# An antibody Fv against anti-sigma F factor

The target is anti-sigma F factor from Bacillales: MKNKMQLQFTARSRNESFARVRVAAFVAQLDPTLDELTGNQTVVSEAVTNAIIHGYEENPDGMVYVSAAICDDGTVEITVRDEGKGIADIEEARQPSFTTKPELERAGMGFTIMENFMDDVEIQSQQESGTIIRLKKHLALKNALCN

The starting Fv, numbered sequentially along each chain, is: VH: QVQLQQSGPGLVKPSGTLSLTCAVSGASISSYAPWSWVRQSPGRGLEWIGGIRYTGAALYSPSLKSRVTMSVDQPKNQFSLHLTSVTAADTAVYYCARYQGNEHYWGQGTLVTVSS VL: DIQLTQSPSSLSVSVGDRVTITCRASQANEYYLAWYQQKPGKAPKLLLYAADDLQSGVPSRFSGSGSGTDFTLTISSLQPEDFATYYCQHLFGPHFFGGGTKVEIK

In silico complex, binder last:
Amino acid sequence: MKNKMQLQFTARSRNESFARVRVAAFVAQLDPTLDELTGNQTVVSEAVTNAIIHGYEENPDGMVYVSAAICDDGTVEITVRDEGKGIADIEEARQPSFTTKPELERAGMGFTIMENFMDDVEIQSQQESGTIIRLKKHLALKNALCN
Amino acid sequence: QVQLQQSGPGLVKPSGTLSLTCAVSGASISSYAPWSWVRQSPGRGLEWIGGIRYTGAALYSPSLKSRVTMSVDQPKNQFSLHLTSVTAADTAVYYCARYQGNEHYWGQGTLVTVSS
Amino acid sequence: DIQLTQSPSSLSVSVGDRVTITCRASQANEYYLAWYQQKPGKAPKLLLYAADDLQSGVPSRFSGSGSGTDFTLTISSLQPEDFATYYCQHLFGPHFFGGGTKVEIK
Repeated sequence: MKNKMQLQFTARSRNESFARVRVAAFVAQLDPTLDELTGNQTVVSEAVTNAIIHGYEENPDGMVYVSAAICDDGTVEITVRDEGKGIADIEEARQPSFTTKPELERAGMGFTIMENFMDDVEIQSQQESGTIIRLKKHLALKNALCN
Repeated sequence: QVQLQQSGPGLVKPSGTLSLTCAVSGASISSYAPWSWVRQSPGRGLEWIGGIRYTGAALYSPSLKSRVTMSVDQPKNQFSLHLTSVTAADTAVYYCARYQGNEHYWGQGTLVTVSS
Repeated sequence: DIQLTQSPSSLSVSVGDRVTITCRASQANEYYLAWYQQKPGKAPKLLLYAADDLQSGVPSRFSGSGSGTDFTLTISSLQPEDFATYYCQHLFGPHFFGGGTKVEIK
């Protein structure tokens, strides 16, 4: 069974720092390096800000969902999800949504920043359904088996 | 408590327009959740018709897109369905619904019969 | 377009049986996969959201699982009040429903 947490909160700017701190505290159970922890905080901040600002345009009734899972082998998985307007240029393709890096940078979504800190960044988005950002990192720590 | 109350005629003539309204209480129509319509023909499964956000942004089922429109009336806290050029195949129970995360609310249902 | 294939279309089962209903989707996202129970003459009732999140007030004999393209609703020990039709729905993009599964008690 994975060690797992879930948060949900309304799309208010002050909740970005709440989410960032809570996820960092959870990941800290794996004793990450300072650089690894800082990178985690940075990508959570970017992903949550995208949901609040770009997904919901700060509509206070919008909900942001954050989950994290950790394993003793150093695997960290983080998901940030909104039910907002989605990423507009994906609508043209009419496909399940993997957004390329240039599209995220044009939208101010910080994809380059997220890729700098994470081993894998996956984005699914549909107009008027929302956006899901999945982030994966393998921390550089002394290994134990995932239980 | 969020409640969805449907109103509208239960009988529509062929080639006419089916019009239904859903009044929302316990929540604002201006929430960012989609406001949806679903129908169910007698003895058949559920069919999603479409949904609209308070902004006017709408997504419709491809099979109905040419005949369906939806609207939001923010002052009245209501949303509406219009389906044109109806036939007997459009006879169904119509539900309005709201989806937000794990909060799913349904109207009481309105049987609309398309008959002369 | 996402297609939801729900199986079986019907079941004839006894009280106490374990019931399994499947929903296969070509492009599913588990966060938007919901399960409903519908009794005759009533609006559908949400059982599970996000594939496995049990709705408040729903008995613990109901559970969900799955990811990717294959999702399952399980009733661990069927009760007489569980006679109903069950639907899956995918709420990402068009909100299509599965075809339904009618559960009849022998």

All structures and binding effects described here are computed, not measured.

## The light chain at Gln124 to Gly130

The first mutant carries light Phe92→Met in CDR-L3, where the ring lies against target Gln124, Ser125, Gln126, Ser129 and Gly130. It is predicted to bind much more weakly than the starting design. Its position on the target is uncertain, so no new contacts can be assigned. A flexible chain probably covers this stretch less well than a flat ring.

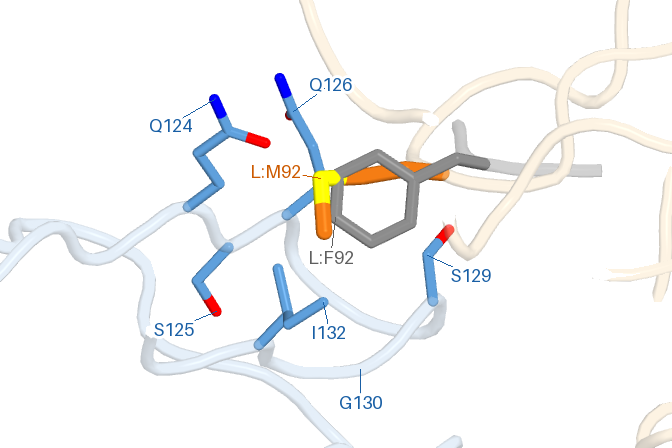
Light Phe92→Met near target Gln124, Gln126 and Ser129, with the old side chain gray, the new one orange and target residues blue. Each close-up shows one of several predicted models, with close polar atoms joined by dashes; a bond that most other predictions lack is treated as absent in the text.

Light Phe92→Leu replaces the same ring, together with heavy Ser30→Phe, whose original backbone hydrogen-bonds to target Asn59. The pair is predicted to bind worse, again without a reliable binding geometry. This fits a need for an aromatic at light 92, although the heavy substitution may contribute.

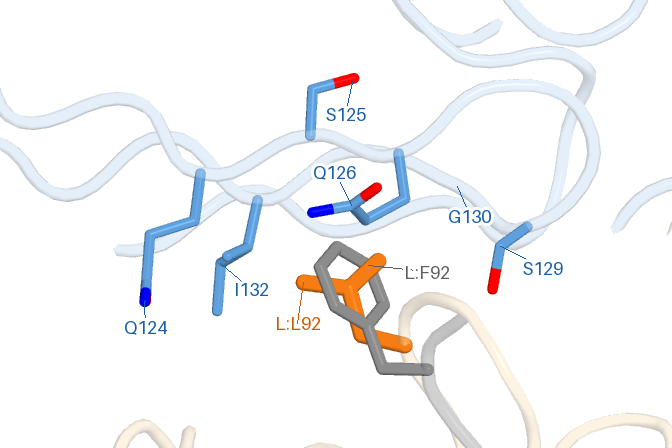
Light Phe92→Leu beside target Gln124 to Gln126, Ser129 and Gly130.

## The acidic loops and the Arg81–Ile132 face

Heavy Ala57→Arg comes with light Tyr31→Phe. The alanine touches target Glu128, while the tyrosine rests on target Thr79, Arg81 and Ile132 and hydrogen-bonds to Thr79. This mutant is predicted to bind more tightly and becomes the best design so far. Heavy Arg57 forms salt bridges with target Glu57 and Glu128 and lies along Lys85, and heavy Tyr32 gains a hydrogen bond to Glu57. Light Phe31 keeps the ring contacts without the hydrogen bond. Charge pairing is a plausible cause, though neither substitution is tested alone.

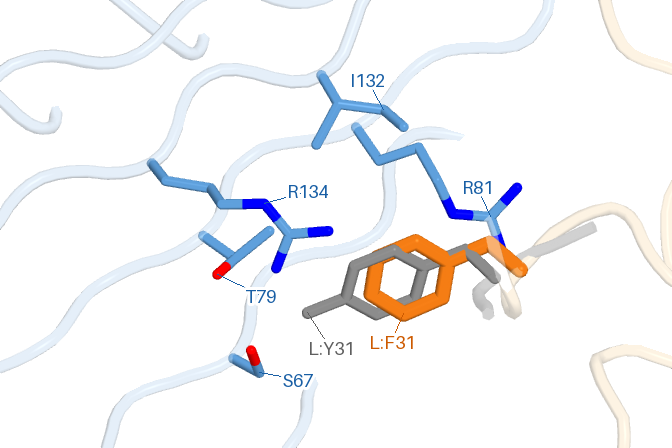
Light Tyr31→Phe beside target Thr79, Arg81 and Ile132.

Onto that design go heavy Pro34→Phe, heavy Gln100→Arg and light Tyr32→Phe. The proline has no consistent contact, and the glutamine hydrogen-bonds to the backbone of target Asp61. The tyrosine lies on target Arg81 and Ile132 and hydrogen-bonds to the backbones of Asp82 and Ser129. The combination is predicted to bind better, and all three carry forward. Heavy Arg100 keeps the backbone bond and adds a salt bridge to Asp61, while heavy Phe34 grazes Glu128. Light Phe32 loses its hydrogen bonds but now also touches Glu83. The added charge pair may help, but its share is unknown.

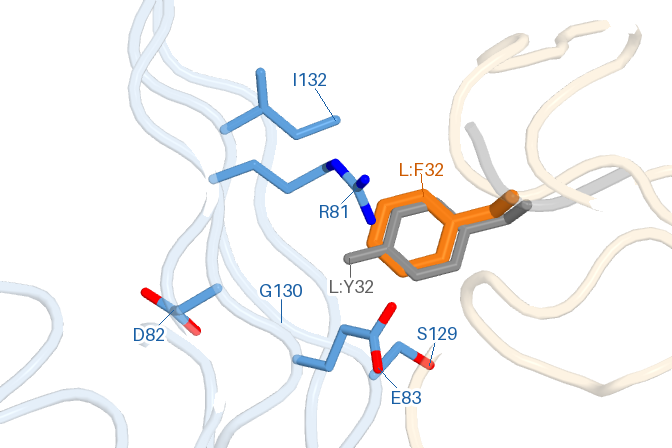
Light Tyr32→Phe among target Arg81, Glu83 and Ile132.

## CDR-H1 and CDR-H2 around Glu128

Heavy Arg53→Leu replaces a side chain that forms a salt bridge with target Glu128 and hydrogen-bonds to the backbones of Glu83, Gly84 and Glu128. The mutant is predicted to bind far worse than the best design so far. Leucine only brushes Glu128, and heavy Ser30, Tyr32 and Arg57 each lose a contact. With no charge or side-chain donor, leucine cannot serve this acidic site, and the wider losses suggest that the arginine also steadies its neighbors.

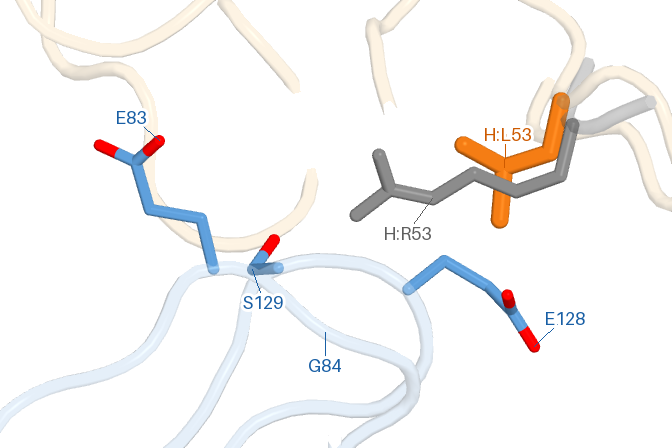
Heavy Arg53→Leu near target Glu83, Gly84 and Glu128.

The next mutant combines heavy Tyr32→Phe, heavy Phe34→Arg and light Asn29→Ser. The tyrosine contacts target Tyr56, Asn59 and Gly84, and hydrogen-bonds to Glu57 and, through its backbone, Asp61. The phenylalanine grazes target Glu128, and the asparagine bonds to Gln124 and touches Ile132. Predicted binding is much weaker. The complex is too uncertain to show new contacts or a cause, but adding an arginine near acidic residues is evidently no guarantee of improvement.

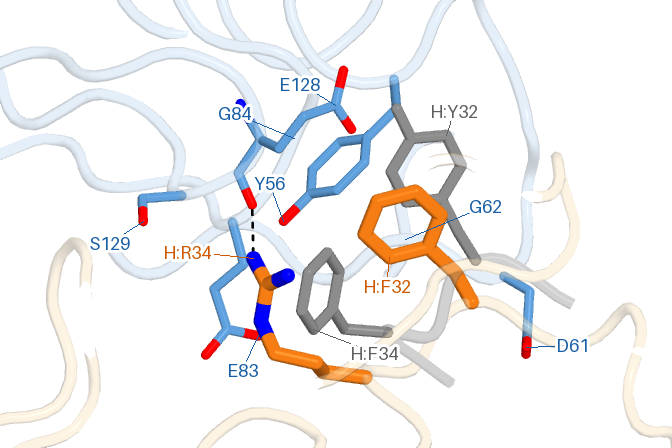
Heavy Tyr32→Phe and Phe34→Arg near target Tyr56, Asp61, Gly84 and Glu128.

Heavy Arg57→Tyr changes only the residue that pairs with target Glu57 and Glu128 and lies along Lys85. It is predicted to bind more weakly. The ring settles against Gln127 and Glu128 without salt bridges. Heavy Ser31 picks up a contact with Asp61, but heavy Ser30, Tyr32 and Arg53 each lose a hydrogen bond. Bulk seems a poor substitute for positive charge here.

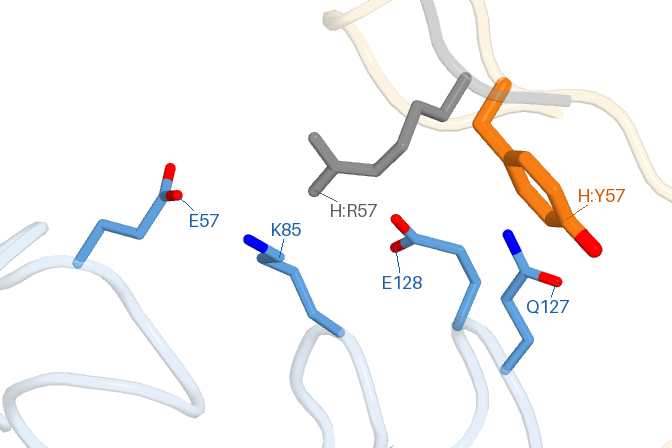
Heavy Arg57→Tyr among target Glu57, Lys85, Gln127 and Glu128.

## Ser129, Asp61 and Glu57

Light Leu91→Phe alters a CDR-L3 residue in only marginal contact with target Ser129. This mutant is predicted to bind better and is now the best design so far. The phenylalanine is just as peripheral, so its own contacts do not explain the gain. Elsewhere, heavy Tyr32 closes against target Glu57, heavy Phe34 against Glu128 and light Phe32 against Ser129. The larger ring may support the binding loops from behind.

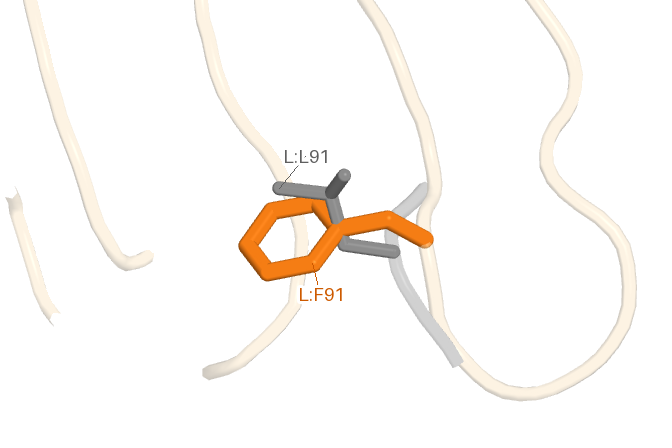
Light Leu91→Phe, with no target residue near enough to be drawn.

Heavy Arg57→Ser and heavy Arg100→Gln replace the salt-bridge partners of target Glu57 and Glu128 and of Asp61, respectively. Together they are predicted to bind worse. Heavy Ser57 hydrogen-bonds to Glu128 and heavy Gln100 keeps the bond to Asp61's backbone, while heavy Tyr32 leaves Glu57 for the backbone of Lys85. Neutral hydrogen bonds apparently do not make up for the lost charge pairs.

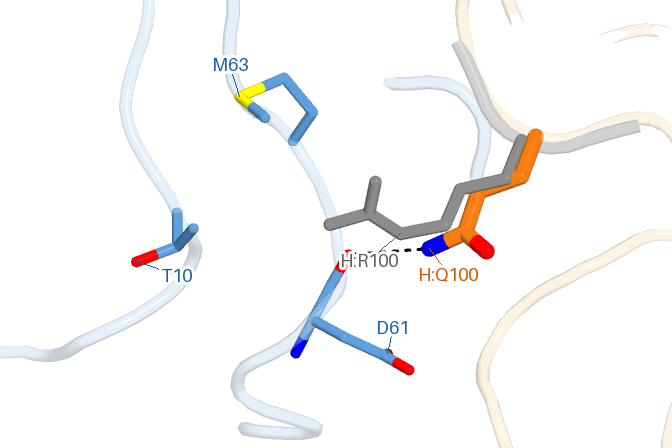
Heavy Arg100→Gln near target Thr10, Asp61 and Met63.

## Around Tyr56 and Gly84

Heavy Tyr32→Asp is paired with heavy Arg53→Lys. The tyrosine spans target Tyr56, Glu57, Asn59 and Gly84, and the arginine holds Glu128 and the backbones of Glu83 and Gly84. The mutant is predicted to bind much more weakly. Lysine reproduces the arginine's contacts, whereas aspartate touches Tyr56, Asp61 and Gly62 and loses Glu57, Asn59 and Gly84. Heavy Phe34 and light Phe32 also lose contacts. Exchanging a ring for a negative charge among acidic residues is the likelier cause, though lysine may share the blame.

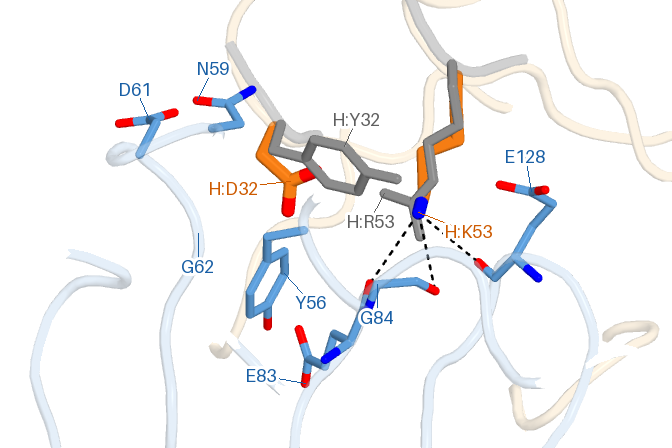
Heavy Tyr32→Asp and Arg53→Lys near target Tyr56, Asp61, Glu83 and Glu128.

Heavy Tyr32→Gly removes the same ring, alongside heavy Thr55→Ser and light Asn29→Ser. The threonine skims target Glu57, and the asparagine hydrogen-bonds to target Gln124. This set is predicted to bind far worse. Glycine only grazes Asp61 and Gly62, and neither serine holds a contact. Heavy Phe34, Arg53 and Arg57 lose interactions, while heavy Tyr54, heavy Gly101 and light Phe92 gain some. The space vacated by the ring probably matters, although it is not isolated.

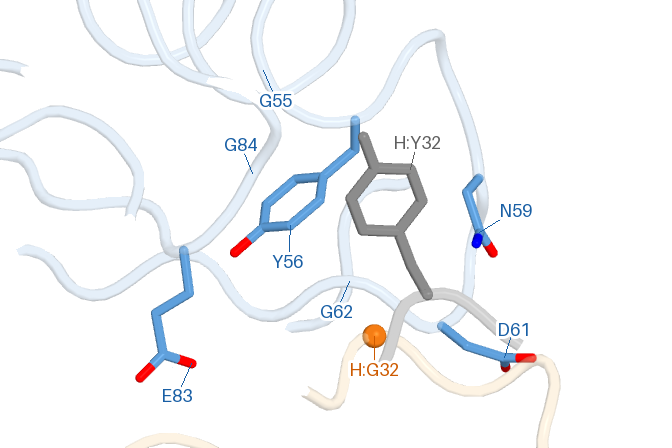
Heavy Tyr32→Gly near target Tyr56, Asn59, Asp61 and Gly84.

Heavy Arg53→Ser replaces the link to target Glu83, Gly84 and Glu128, and light Gly93→Asp changes a residue whose backbone bonds to target Ser129. Binding is predicted to be much weaker, with no dependable placement on the target. Serine presumably lacks the arginine's reach and charge, and aspartate may be unwelcome near Glu128.

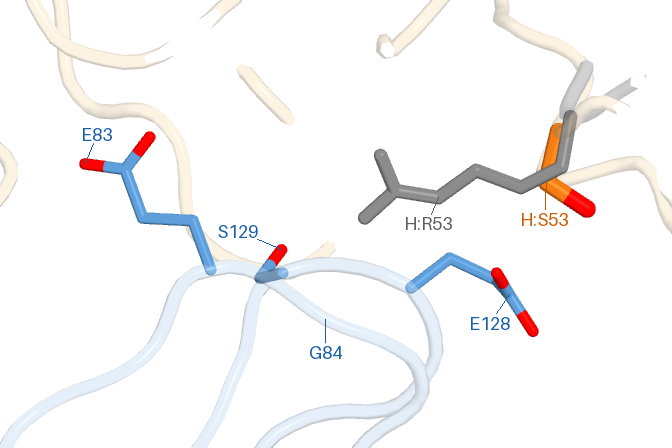
Heavy Arg53→Ser, overlaid on the earlier design's pose, near target Glu83, Gly84 and Glu128.

Another mutant joins heavy Tyr32→Phe, heavy Arg100→His and light Phe91→Leu. The tyrosine hydrogen-bonds to target Glu57, the arginine pairs with Asp61, and the phenylalanine skims Ser129. It is predicted to bind far worse. Heavy Phe32 retains Tyr56, Asn59 and Gly84 but loses Glu57, and heavy His100 keeps only the bond to Asp61's backbone. Light Leu91 makes a backbone bond to Ser129, while light Tyr49 loses its bond to Arg81. Lost polar contacts and the reversal at light 91 may add up.

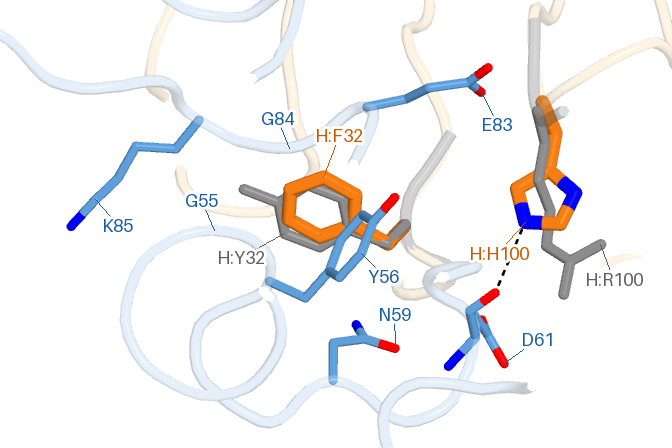
Heavy Tyr32→Phe and Arg100→His near target Tyr56, Asn59, Asp61 and Gly84.

## CDR-H3 beside Tyr65

Heavy Phe34→Tyr and heavy Gly101→Asn change a ring resting on target Glu128 and a glycine whose backbone bonds to target Glu83. The mutant is predicted to bind more weakly. Both contacts survive, and the asparagine also touches and hydrogen-bonds to target Tyr65. However, light Tyr49 loses its bonds to Arg81 and Glu83, and heavy Tyr32 sits less closely against Glu57. A side chain at heavy 101 may crowd its neighbors, though the added hydroxyl could also contribute.

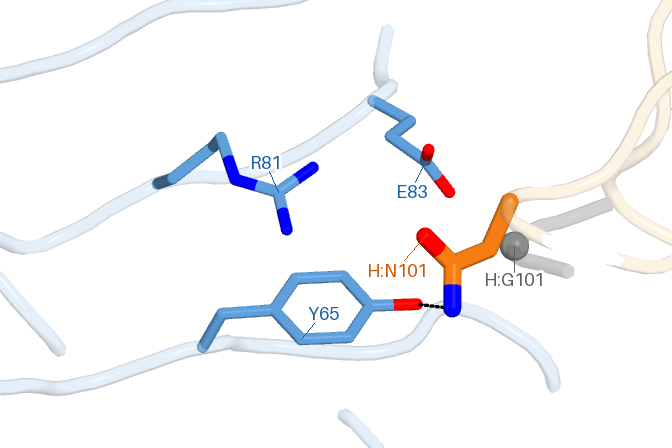
Heavy Gly101→Asn near target Tyr65, Arg81 and Glu83.

## What the target favors

The best design overall carries heavy Pro34→Phe, Ala57→Arg and Gln100→Arg with light Tyr31→Phe, Tyr32→Phe and Leu91→Phe. It has a confidently modelled interface and is predicted to bind much more tightly than the starting Fv.

Its sequence is: VH: QVQLQQSGPGLVKPSGTLSLTCAVSGASISSYAFWSWVRQSPGRGLEWIGGIRYTGRALYSPSLKSRVTMSVDQPKNQFSLHLTSVTAADTAVYYCARYRGNEHYWGQGTLVTVSS VL: DIQLTQSPSSLSVSVGDRVTITCRASQANEFFLAWYQQKPGKAPKLLLYAADDLQSGVPSRFSGSGSGTDFTLTISSLQPEDFATYYCQHFFGPHFFGGGTKVEIK

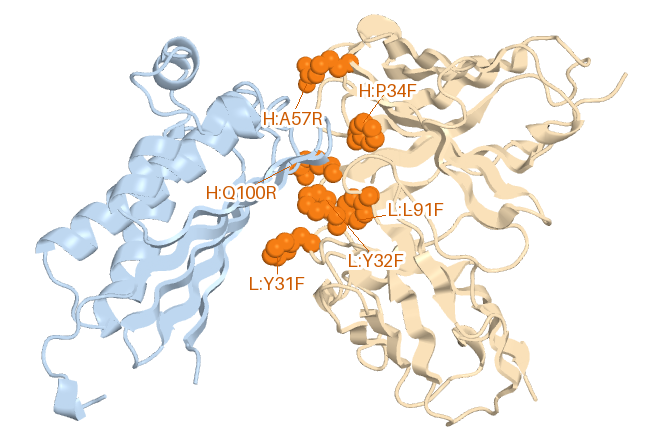
The final complex, with the target pale blue, the binder pale orange and side chains that differ from the start as orange spheres.

The predictions favor long, positively charged side chains facing the target's acidic loops: arginine at heavy 53 for Glu128 and the Glu83–Gly84 backbone, at heavy 57 for Glu57 and Glu128, and at heavy 100 for Asp61. Single substitutions support the first two, while the evidence for heavy 100 comes from combinations.

They also favor aromatic rings. Heavy Tyr32 covers target Tyr56, Asn59 and Gly84 while bonding to Glu57, and every mutant replacing it is predicted to bind far worse, though each has other substitutions. Phenylalanine suits light 92 against target Gln124 to Ser129, and light 91 as apparent support. Light 31 and 32 present rings to target Arg81 and Ile132 and seem not to need hydroxyls.

On these predictions, avoid neutralizing the three arginines or trading light Phe92 for a nonaromatic side chain. More tentatively, keep acidic residues away from the target's acidic loops and retain the glycines at light 93 and heavy 101, since a new local contact can come with losses elsewhere.